# Mutations in a nanobody designed against Peptidase E

The target is Peptidase E from Flavobacterium: MKNKRLLLFLMVFSLAVSAFEMHKFYVSVTQINFAQDKKTIQITSRIFIDDLNNTLEKKHKKKFYIGSTKESDEELHLLKNYINENFSVKVNNKPKQVVYLDKEIEDDVIILYQVIRDIPKINSLEIKNTLLFDFLPEQQHIIHTQVLDKKQSALLTLENPAELLKY

The starting nanobody, numbered sequentially rather than by an antibody scheme, is: QVQLQESGGGLVQPGGSLRLSCAASGRTSSIKLMSWFRQAPGKEREFVAVANLRLRATFYADSVQGRFTVSRDDAKNTVYLQMNSLKPEDTAVYYCAISRNSRGYTDLDYWGQGTQVTVSA

In silico complex, binder last:
């Protein structure tokens, strides 16, 4: 009787511990900053490299090595196309070209640098971000903006992939 | 290799505020997450808040969302937990913890010794 109750208690405790083992961030963070003196919008996005590579692998049915020494020019081209298809900005209700500048690797995070040129003034931004949703439906995109003295933030999800911010 | 020292705990009335500090020393360049956990007597340790240094973002448990704020002073290798609108159920030992894994807070490498927070009339 006594030993059976102890064994049952230990089994329940072990199951409870294993049930809470995996907590992952399914989040990216994008900073959008208006450089008025340069008439440019500067965009910096932080995305987990393995989520990006896995999404591209699923889309193209081959392994991707973005952010490693095995990265090819074809992979970079496909990455740029993927970004163009899944990240867009309207400035003052007009679609604008988001230009890829460069990427940087910080351990397990890729940092994407993008720009929108020839913007003299911002009254509104509409940001749409559908990156990763095909593979990770729980993905969230945190958007932080700064236009002159005004700071605004948005949370983009599969259910609400775009938001209009007025300044 | 990393030492964590919490401070700022104490006795406070319901509705009051406290600010906890967690100072990191040693080999701090590999730190990717700085987290707060708490443990009340007879309860399991529970997540409170985390600063993700790779994403440059903060996250909170539902029970503290809107009342607690995490901030960081990079120059001092210190993270803070500002606790407002404190309730008796916030009474616990608060622990700072860090991880070298930016994907989740369950893989925590180093823990502080804890600081007591007591919310009582």
């Amino acid at each position: 009787m006594k030993n059976k109750r102890l064994l049952l208690f230990l089994m329940v405790f072990s199951l409870a511990v294993s049930a809470f083992e995996m907590h992952k961030f399914y989040v990216s963070v994008t900073q959008i900053n208006f450089a008025q003196d340069k008439k440019t919008i500067q965009i910096t996005s932080r995305i987990f490299i393995d989520d990006l590579n896995n999404t591209l692998e699923k889309k193209h049915k081959k392994k991707f090595y973005i952010g490693s020494t095995k990265e090819s020019d074809e992979e970079l081209h496909l990455l740029k196309n993927y970004i163009n298809e899944n990240f867009s900005v309207k400035v003052n209700n007009k679609p604008k070209q988001v230009v890829y500048l460069d990427k940087e690797i910080e351990d397990d995070v890729i940092i994407l640098y993008q720009v929108i040129r020839d913007i003299p003034k911002i009254n509104s931004l509409e940001i749409k971000n559908t990156l990763l949703f095909d593979f990770l439906p729980e993905q969230q995109h945190i958007i932080h903006t700064q236009v002159l003295d005004k700071k605004q933030s948005a949370l983009l999800t599969l259910e609400n992939p775009a938001e209009l911010l007025k300044y | 290799q990393v030492q964590l020292q919490e401070s700022g705990g104490g006795l406070v009335q319901p509705g009051g505020s406290l600010r906890l500090s967690c100072a990191a020393s040693g080999r701090t360049s590999s730190i990717k997450l700085m987290s707060w956990f708490r443990q009340a007597p007879g309860k399991e340790r529970e997540f409170v808040a985390v600063a993700n240094l790779r994403l440059r973002a903060t996250f909170y448990a539902d029970s503290v969302q809107g009342r607690f704020t995490v901030s960081r002073d990079d120059a001092k290798n210190t993270v803070y937990l500002q606790m407002n609108s404190l309730k008796p159920e916030d009474t616990a030992v608060y622990y700072c913890a860090i991880s070298r894994n930016s994907r989740g807070y369950t893989d925590l490498d180093y823990w502080g010794q804890g600081t007591q927070v007591t919310v009582s009339a």

All structures and effects on binding described here are a prediction model's plausible estimates, and none has been measured.

## N52F/R54L/G104D

In the starting binder, N52 in CDR2 grazes target F25 and F48, R54 makes a backbone hydrogen bond to target R46, and G104 in CDR3 lightly brushes target H23 and F25. If tested, this triple mutant should come out about level with the start, which remains the reference for comparison.

In a shifted pose, F52 rests on target F25 and L54 against target E106 and D107, while D104 finds no stable partner. Binder L55 gains contacts, but L33 leaves target F25 and binder R103 loses its main-chain pairing with that residue. Gains and losses may cancel.

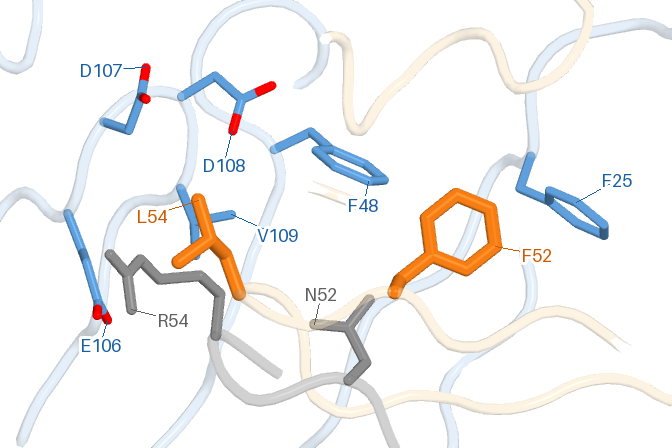
R54L and N52F, with old side chains in gray, new ones in orange, and target residues including F25, F48, E106 and D107 in blue. Each close-up shows one of several predicted models, with close polar atoms joined by dashes; a bond that most other predictions lack is treated as absent in the text.

## R103Q

Binder R103, in CDR3, forms salt bridges with target D50 and D51, lies against F48 and hydrogen-bonds to the backbone of F25. As a result of its mutation to glutamine, predicted affinity is lost.

Q103 keeps the main-chain bond to target F25 and the F48 contact, but a hydrogen bond to D50 replaces the salt bridges. The pose moves, and binder Y105 leaves target H23. A neutral amide is probably a poor substitute for a positive charge beside these carboxylates.

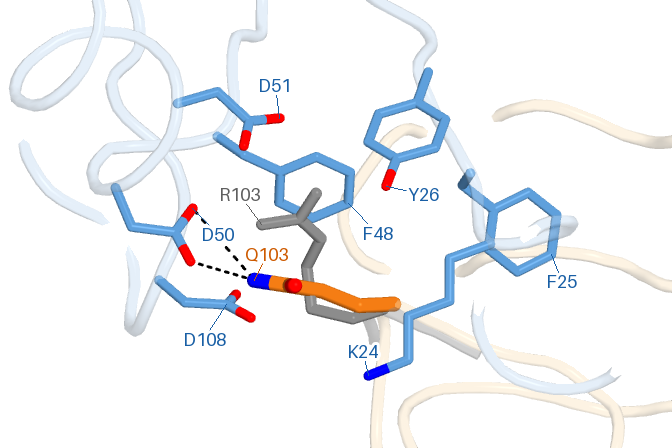
R103Q among target residues including F25, F48, D50 and D51.

## R103I

The same arginine, which reaches across target F48 to D50 and D51, now becomes isoleucine. Once this mutation is introduced, the predicted interaction weakens greatly.

The model cannot place the binder reliably, so no new contacts can be read. Isoleucine offers neither arginine's charge nor glutamine's hydrogen bonding, which may explain the larger loss.

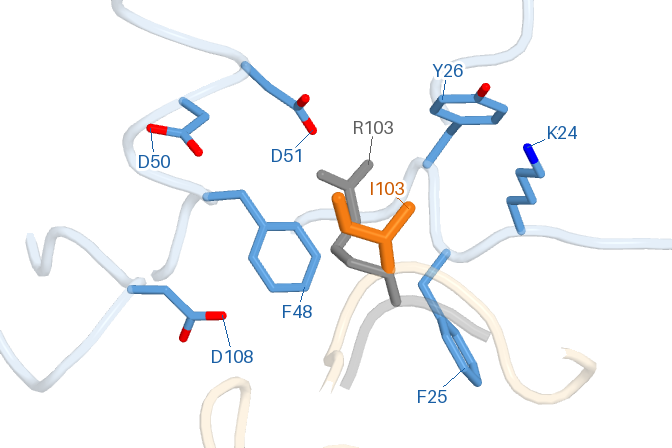
R103I with nearby target F25, F48, D50 and D51.

## G104D

Binder G104, only marginally in contact with target H23 and F25, becomes aspartate, this time alone. If tested, the design should come out ahead of the start, and it becomes the reference.

D104 settles against target H23 and K24, and as the pose shifts, binder R103 gives up its salt bridge to target D50 while keeping D51. Aspartate supplies surface that glycine lacks, and its charge may suit the neighbouring lysine. It made no lasting contact alongside N52F/R54L, so its benefit appears to depend on context.

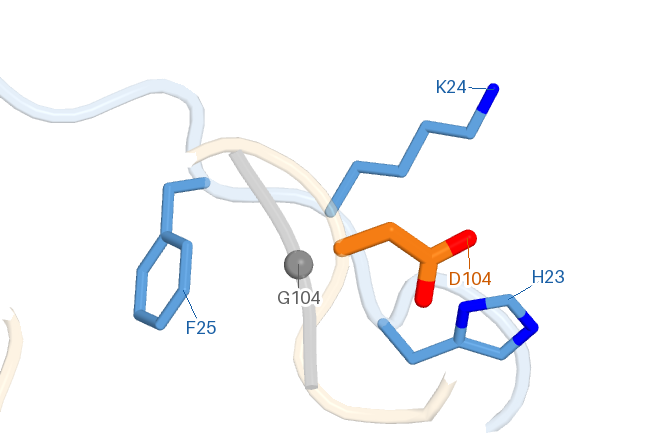
G104D beside target H23, K24 and F25.

## R103T

In the new reference, binder R103 pairs with the backbone of target F25, leans on F48 and forms a salt bridge with D51. Replacing it with threonine is predicted to cost a large amount of affinity.

T103 preserves the backbone bond and the F48 contact in a shifted pose, but the salt bridge is gone. This suggests that much of arginine's value lies in delivering a charge to target D51.

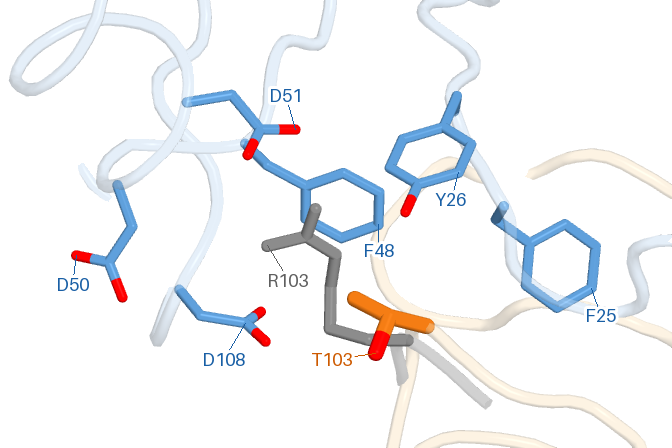
R103T and the surrounding target residues, including F25, F48 and D51.

## L55R/R56A/Y105D

Binder L55 lies against target R46 and F48. Binder R56 touches the like-charged target R46 and forms a salt bridge with E106, while binder Y105 contacts target H23 and F25 and shares a backbone bond with H23. Once all three are mutated, the modelled interaction weakens sharply.

No dependable pose emerges, and no single mutation can be blamed. Plausibly, charges at 55 and 105 spoil nonpolar packing, with R55 also repelled by target R46, while A56 forfeits the salt bridge.

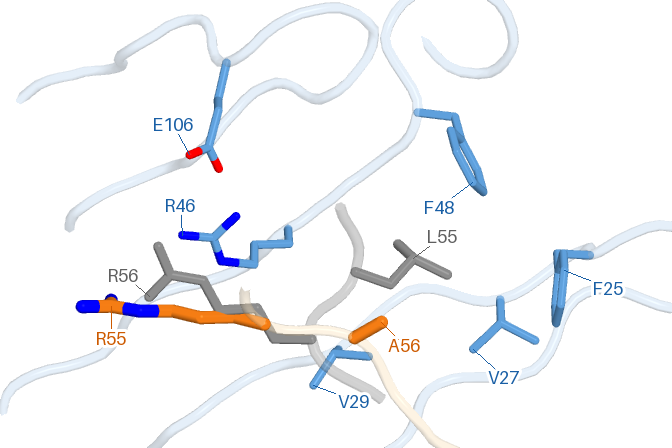
L55R and R56A laid onto the earlier design's pose, near target R46, F48 and E106.

## L55W

Here binder L55 alone changes, putting tryptophan where leucine meets target R46 and F48. In a test, this design should fall far behind the reference.

The binder's placement becomes uncertain. Because tryptophan is also hydrophobic, the likely problem is shape: its broad, rigid ring may not fit the space that leucine occupies.

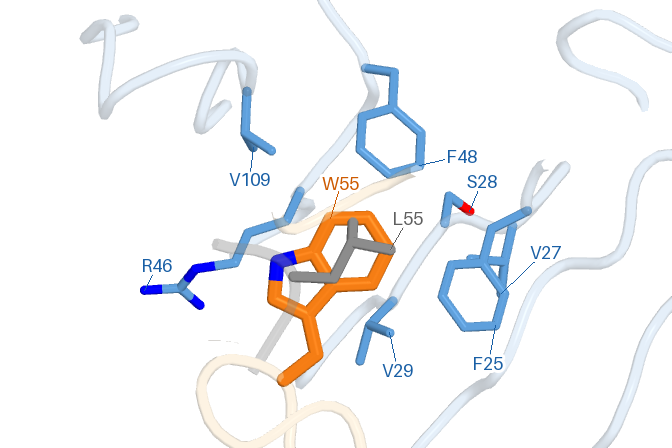
L55W among target residues including V27, R46, F48 and V109.

## V50L/R103L/D104S

Binder V50 touches target F25, R103 engages target F25, F48 and D51, and D104 sits against target H23 and K24. As a result of mutating them together, much of the predicted affinity is lost.

The model finds no convincing arrangement for the complex. Losing R103 could be enough, judging from its single mutants, so the design says little about V50L or D104S individually.

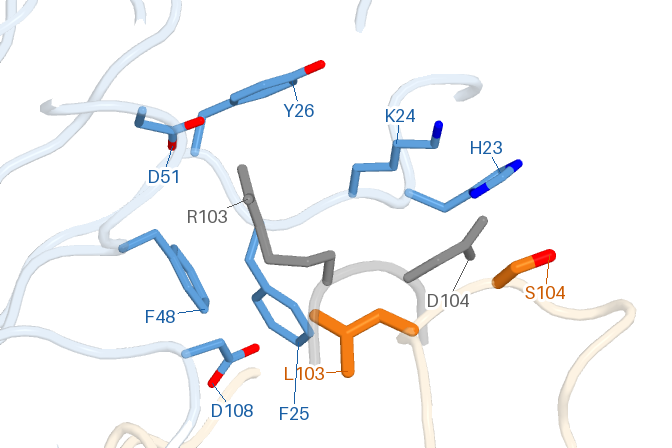
R103L and D104S superimposed on the earlier design's pose, with target H23, K24, F48 and D51.

## R54L/F59R/Y105F

Binder R54 has a backbone bond to target R46, touches V109 and forms a salt bridge with D107. Binder F59 covers target F25, V27 and I142, and binder Y105 lies along target H23 and F25. With these three mutations, the predicted interaction strengthens, and they join G104D in the reference.

L54 keeps the backbone bond and fits against target E106, D107 and V109. R59 stays on target F25 and hydrogen-bonds to the backbone of K24, while F105 preserves tyrosine's contacts, suggesting that the hydroxyl is dispensable. Binder N52, L55 and S102 also gain contact with target F25, V109 and F48, respectively. The new hydrogen bond and broader packing may both help, but no mutation is isolated.

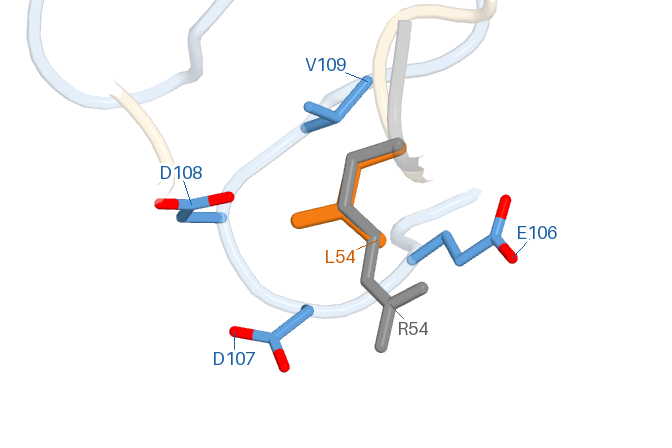
R54L next to target E106, D107, D108 and V109.

## R103V

Binder R103, still in contact with target F25, F48 and D51, is changed to valine. If tested, this design should trail the reference by a wide margin.

No trustworthy pose is obtained. A short, uncharged side chain cannot form the salt bridge, and the recent gains elsewhere apparently do not compensate.

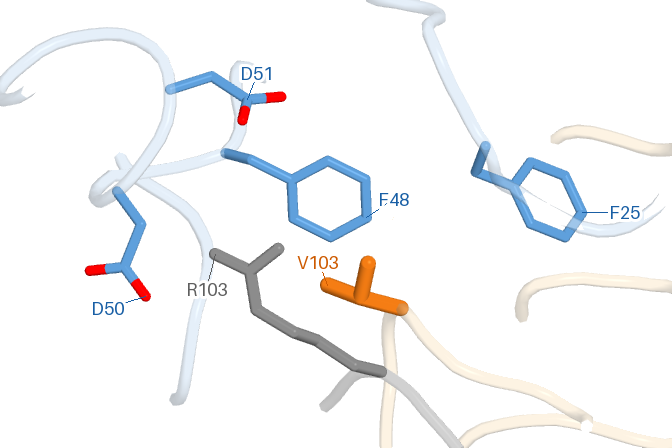
R103V with target F25, F48, D50 and D51.

## L55I/R59P/R103S

This design alters binder L55, which contacts target R46, F48 and V109; binder R59, bonded to the backbone of target K24; and R103, the partner of target D51. The result is a large loss of computed affinity.

The complex is too uncertain to interpret. Serine removes the charge at 103, proline cannot donate arginine's hydrogen bond and may distort the backbone, and isoleucine branches differently from leucine. Their contributions cannot be separated.

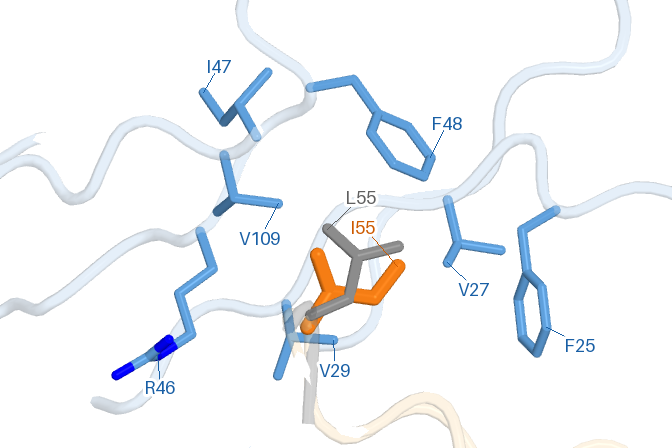
L55I placed on the earlier design's pose, near target R46, I47, F48 and V109.

## L108I

Binder L108, in CDR3, has no persistent contact with the target. Once isoleucine is introduced, the modelled interaction strengthens, and the mutation is carried into the reference.

I108 has no steady contact either, but binder L55 now reaches target F25, and F105 reaches target K24. An indirect effect on loop shape is possible, although the contacts do not establish a cause.

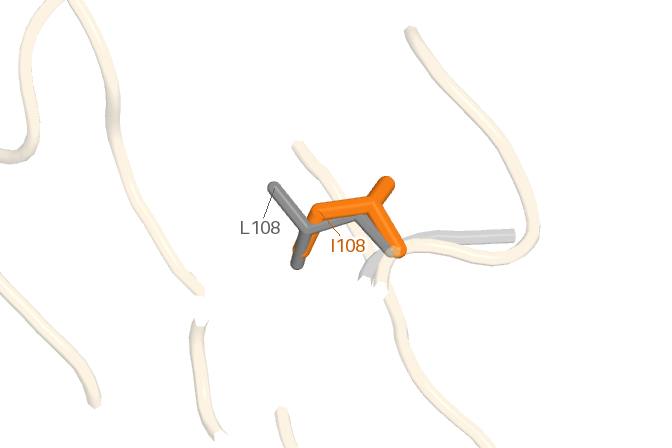
L108I, with no target residue close enough to be drawn.

## S102F/R103V/F105K

Binder S102 touches target F48 and hydrogen-bonds to target D108, R103 pairs with target D51, and F105 spans target H23, K24 and F25. Tested together, these mutations should leave the design well behind the reference.

The model settles on no reliable binding mode. R103V alone already causes a large predicted loss, so any further cost of bulk at 102 or charge at 105 is hidden.

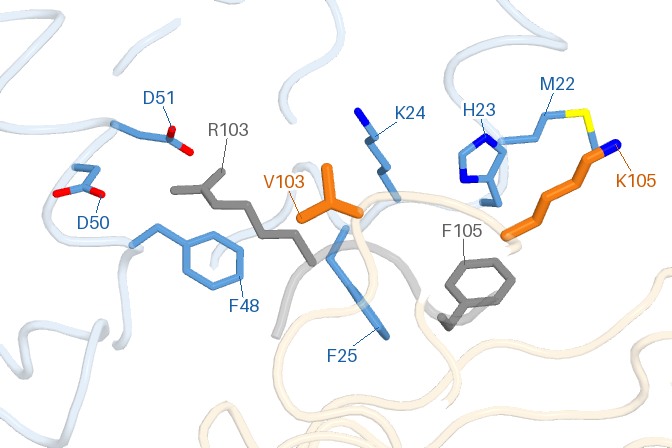
R103V and F105K overlaid on the earlier design's pose, with target H23, F25, F48 and D51.

## L54H

Binder L54 rests against target E106, D107 and V109, with a backbone bond to R46. With histidine in its place, predicted affinity is neither clearly gained nor lost, and the reference keeps leucine.

H54 retains those contacts and adds a hydrogen bond to target E106. Binder L55 trades target F25 for V27, while binder A57 picks up F25. The position seems tolerant, perhaps because its backbone bond needs no particular side chain.

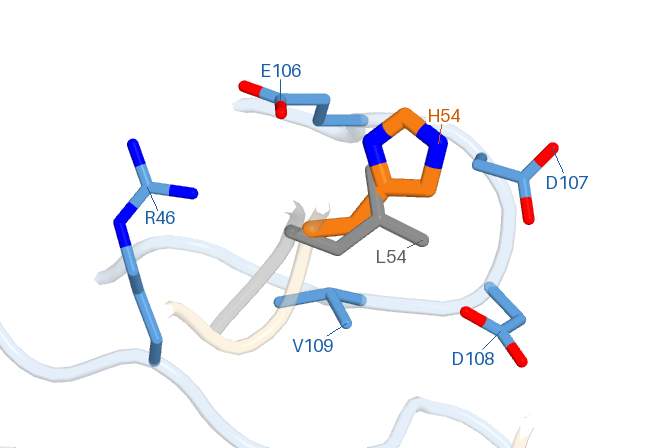
L54H near target R46, E106, D107 and V109.

## L33V/S102A/F105K

Binder L33, in CDR1, contacts target F25; S102 meets target F48 and D108; and F105 lies over target H23, K24 and F25. Once they are mutated, the interaction is expected to weaken greatly, even with R103 intact.

V33 scarcely reaches target F25, and A102 keeps F48 but loses the hydrogen bond to D108. K105 still touches target H23 and F25 and adds hydrogen bonds to the backbones of M22 and K24. Binder L55 loses target F25 and I47, while R59 swaps its bond to target M22 for one to Q140. The new polar bonds apparently fail to repay these losses, though no single mutation can be held responsible.

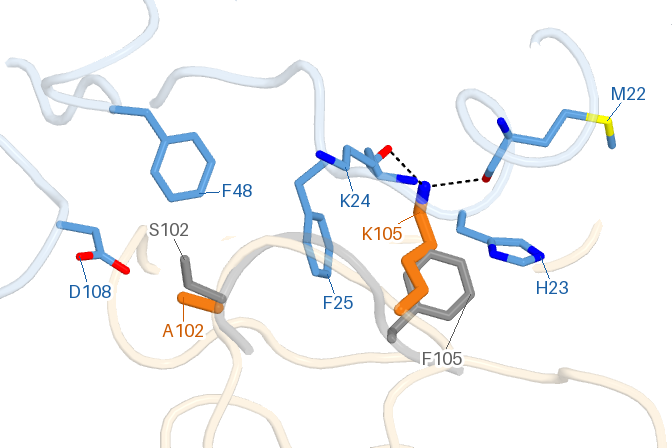
F105K and S102A with target residues including M22, H23, F25, F48 and D108.

## L55M

Binder L55, nestled among target F25, R46, I47, F48 and V109, becomes methionine. If tested, the design should finish about level with the reference, which is unchanged.

M55 keeps target R46, F48 and V109, and exchanges F25 and I47 for V27 and S28. A flexible hydrophobic chain of about leucine's size probably adapts where tryptophan cannot.

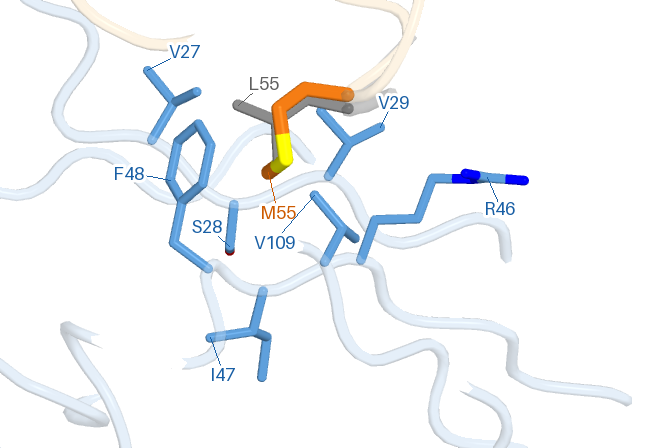
L55M among target V27, S28, R46, F48 and V109.

## The final design and what the target favours

The best design carries R54L/F59R/G104D/Y105F/L108I. Its interface is confidently modelled, and it is predicted to bind far better than the start.

Its sequence is: QVQLQESGGGLVQPGGSLRLSCAASGRTSSIKLMSWFRQAPGKEREFVAVANLLLRATRYADSVQGRFTVSRDDAKNTVYLQMNSLKPEDTAVYYCAISRNSRDFTDIDYWGQGTQVTVSA

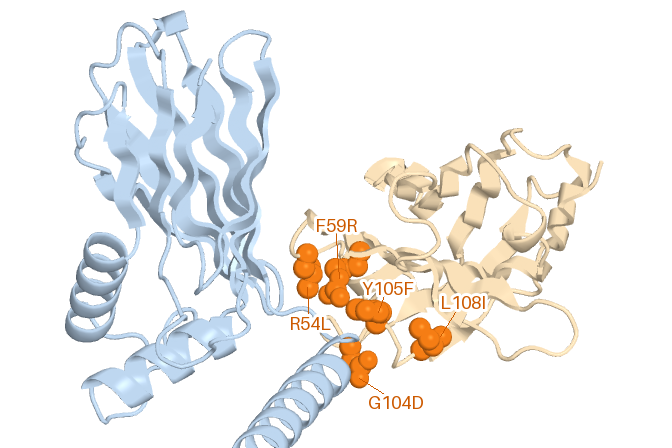
The whole final complex, with the target in pale blue, the binder in pale orange and the side chains that differ from the start as orange spheres.

Above all, the predictions favour arginine at binder position 103, where it pairs with the backbone of target F25, crosses F48 and forms a salt bridge with D51. Around it, they favour aspartate at 104 against target H23 and K24, and isoleucine at 108, which seems to act indirectly. Serine at 102, bonded to target D108, and an aromatic ring at 105 also appear worth keeping, although that evidence comes only from combined mutations.

In CDR2, the predictions favour a medium-sized hydrophobic residue at 55, leucine or methionine, against target R46, F48 and V109. Position 54 accepts leucine or histidine, and arginine at 59, bonded to the target backbone, belongs to a favourable combination. Target F25 stays surrounded by binder L33, V50, N52, L55, R59 and F105.

The clearest changes to avoid are an uncharged residue at 103 and tryptophan at 55. Designs that put a charge at 105 while trimming or altering other contact residues are also predicted to bind much more weakly, even when they add hydrogen bonds.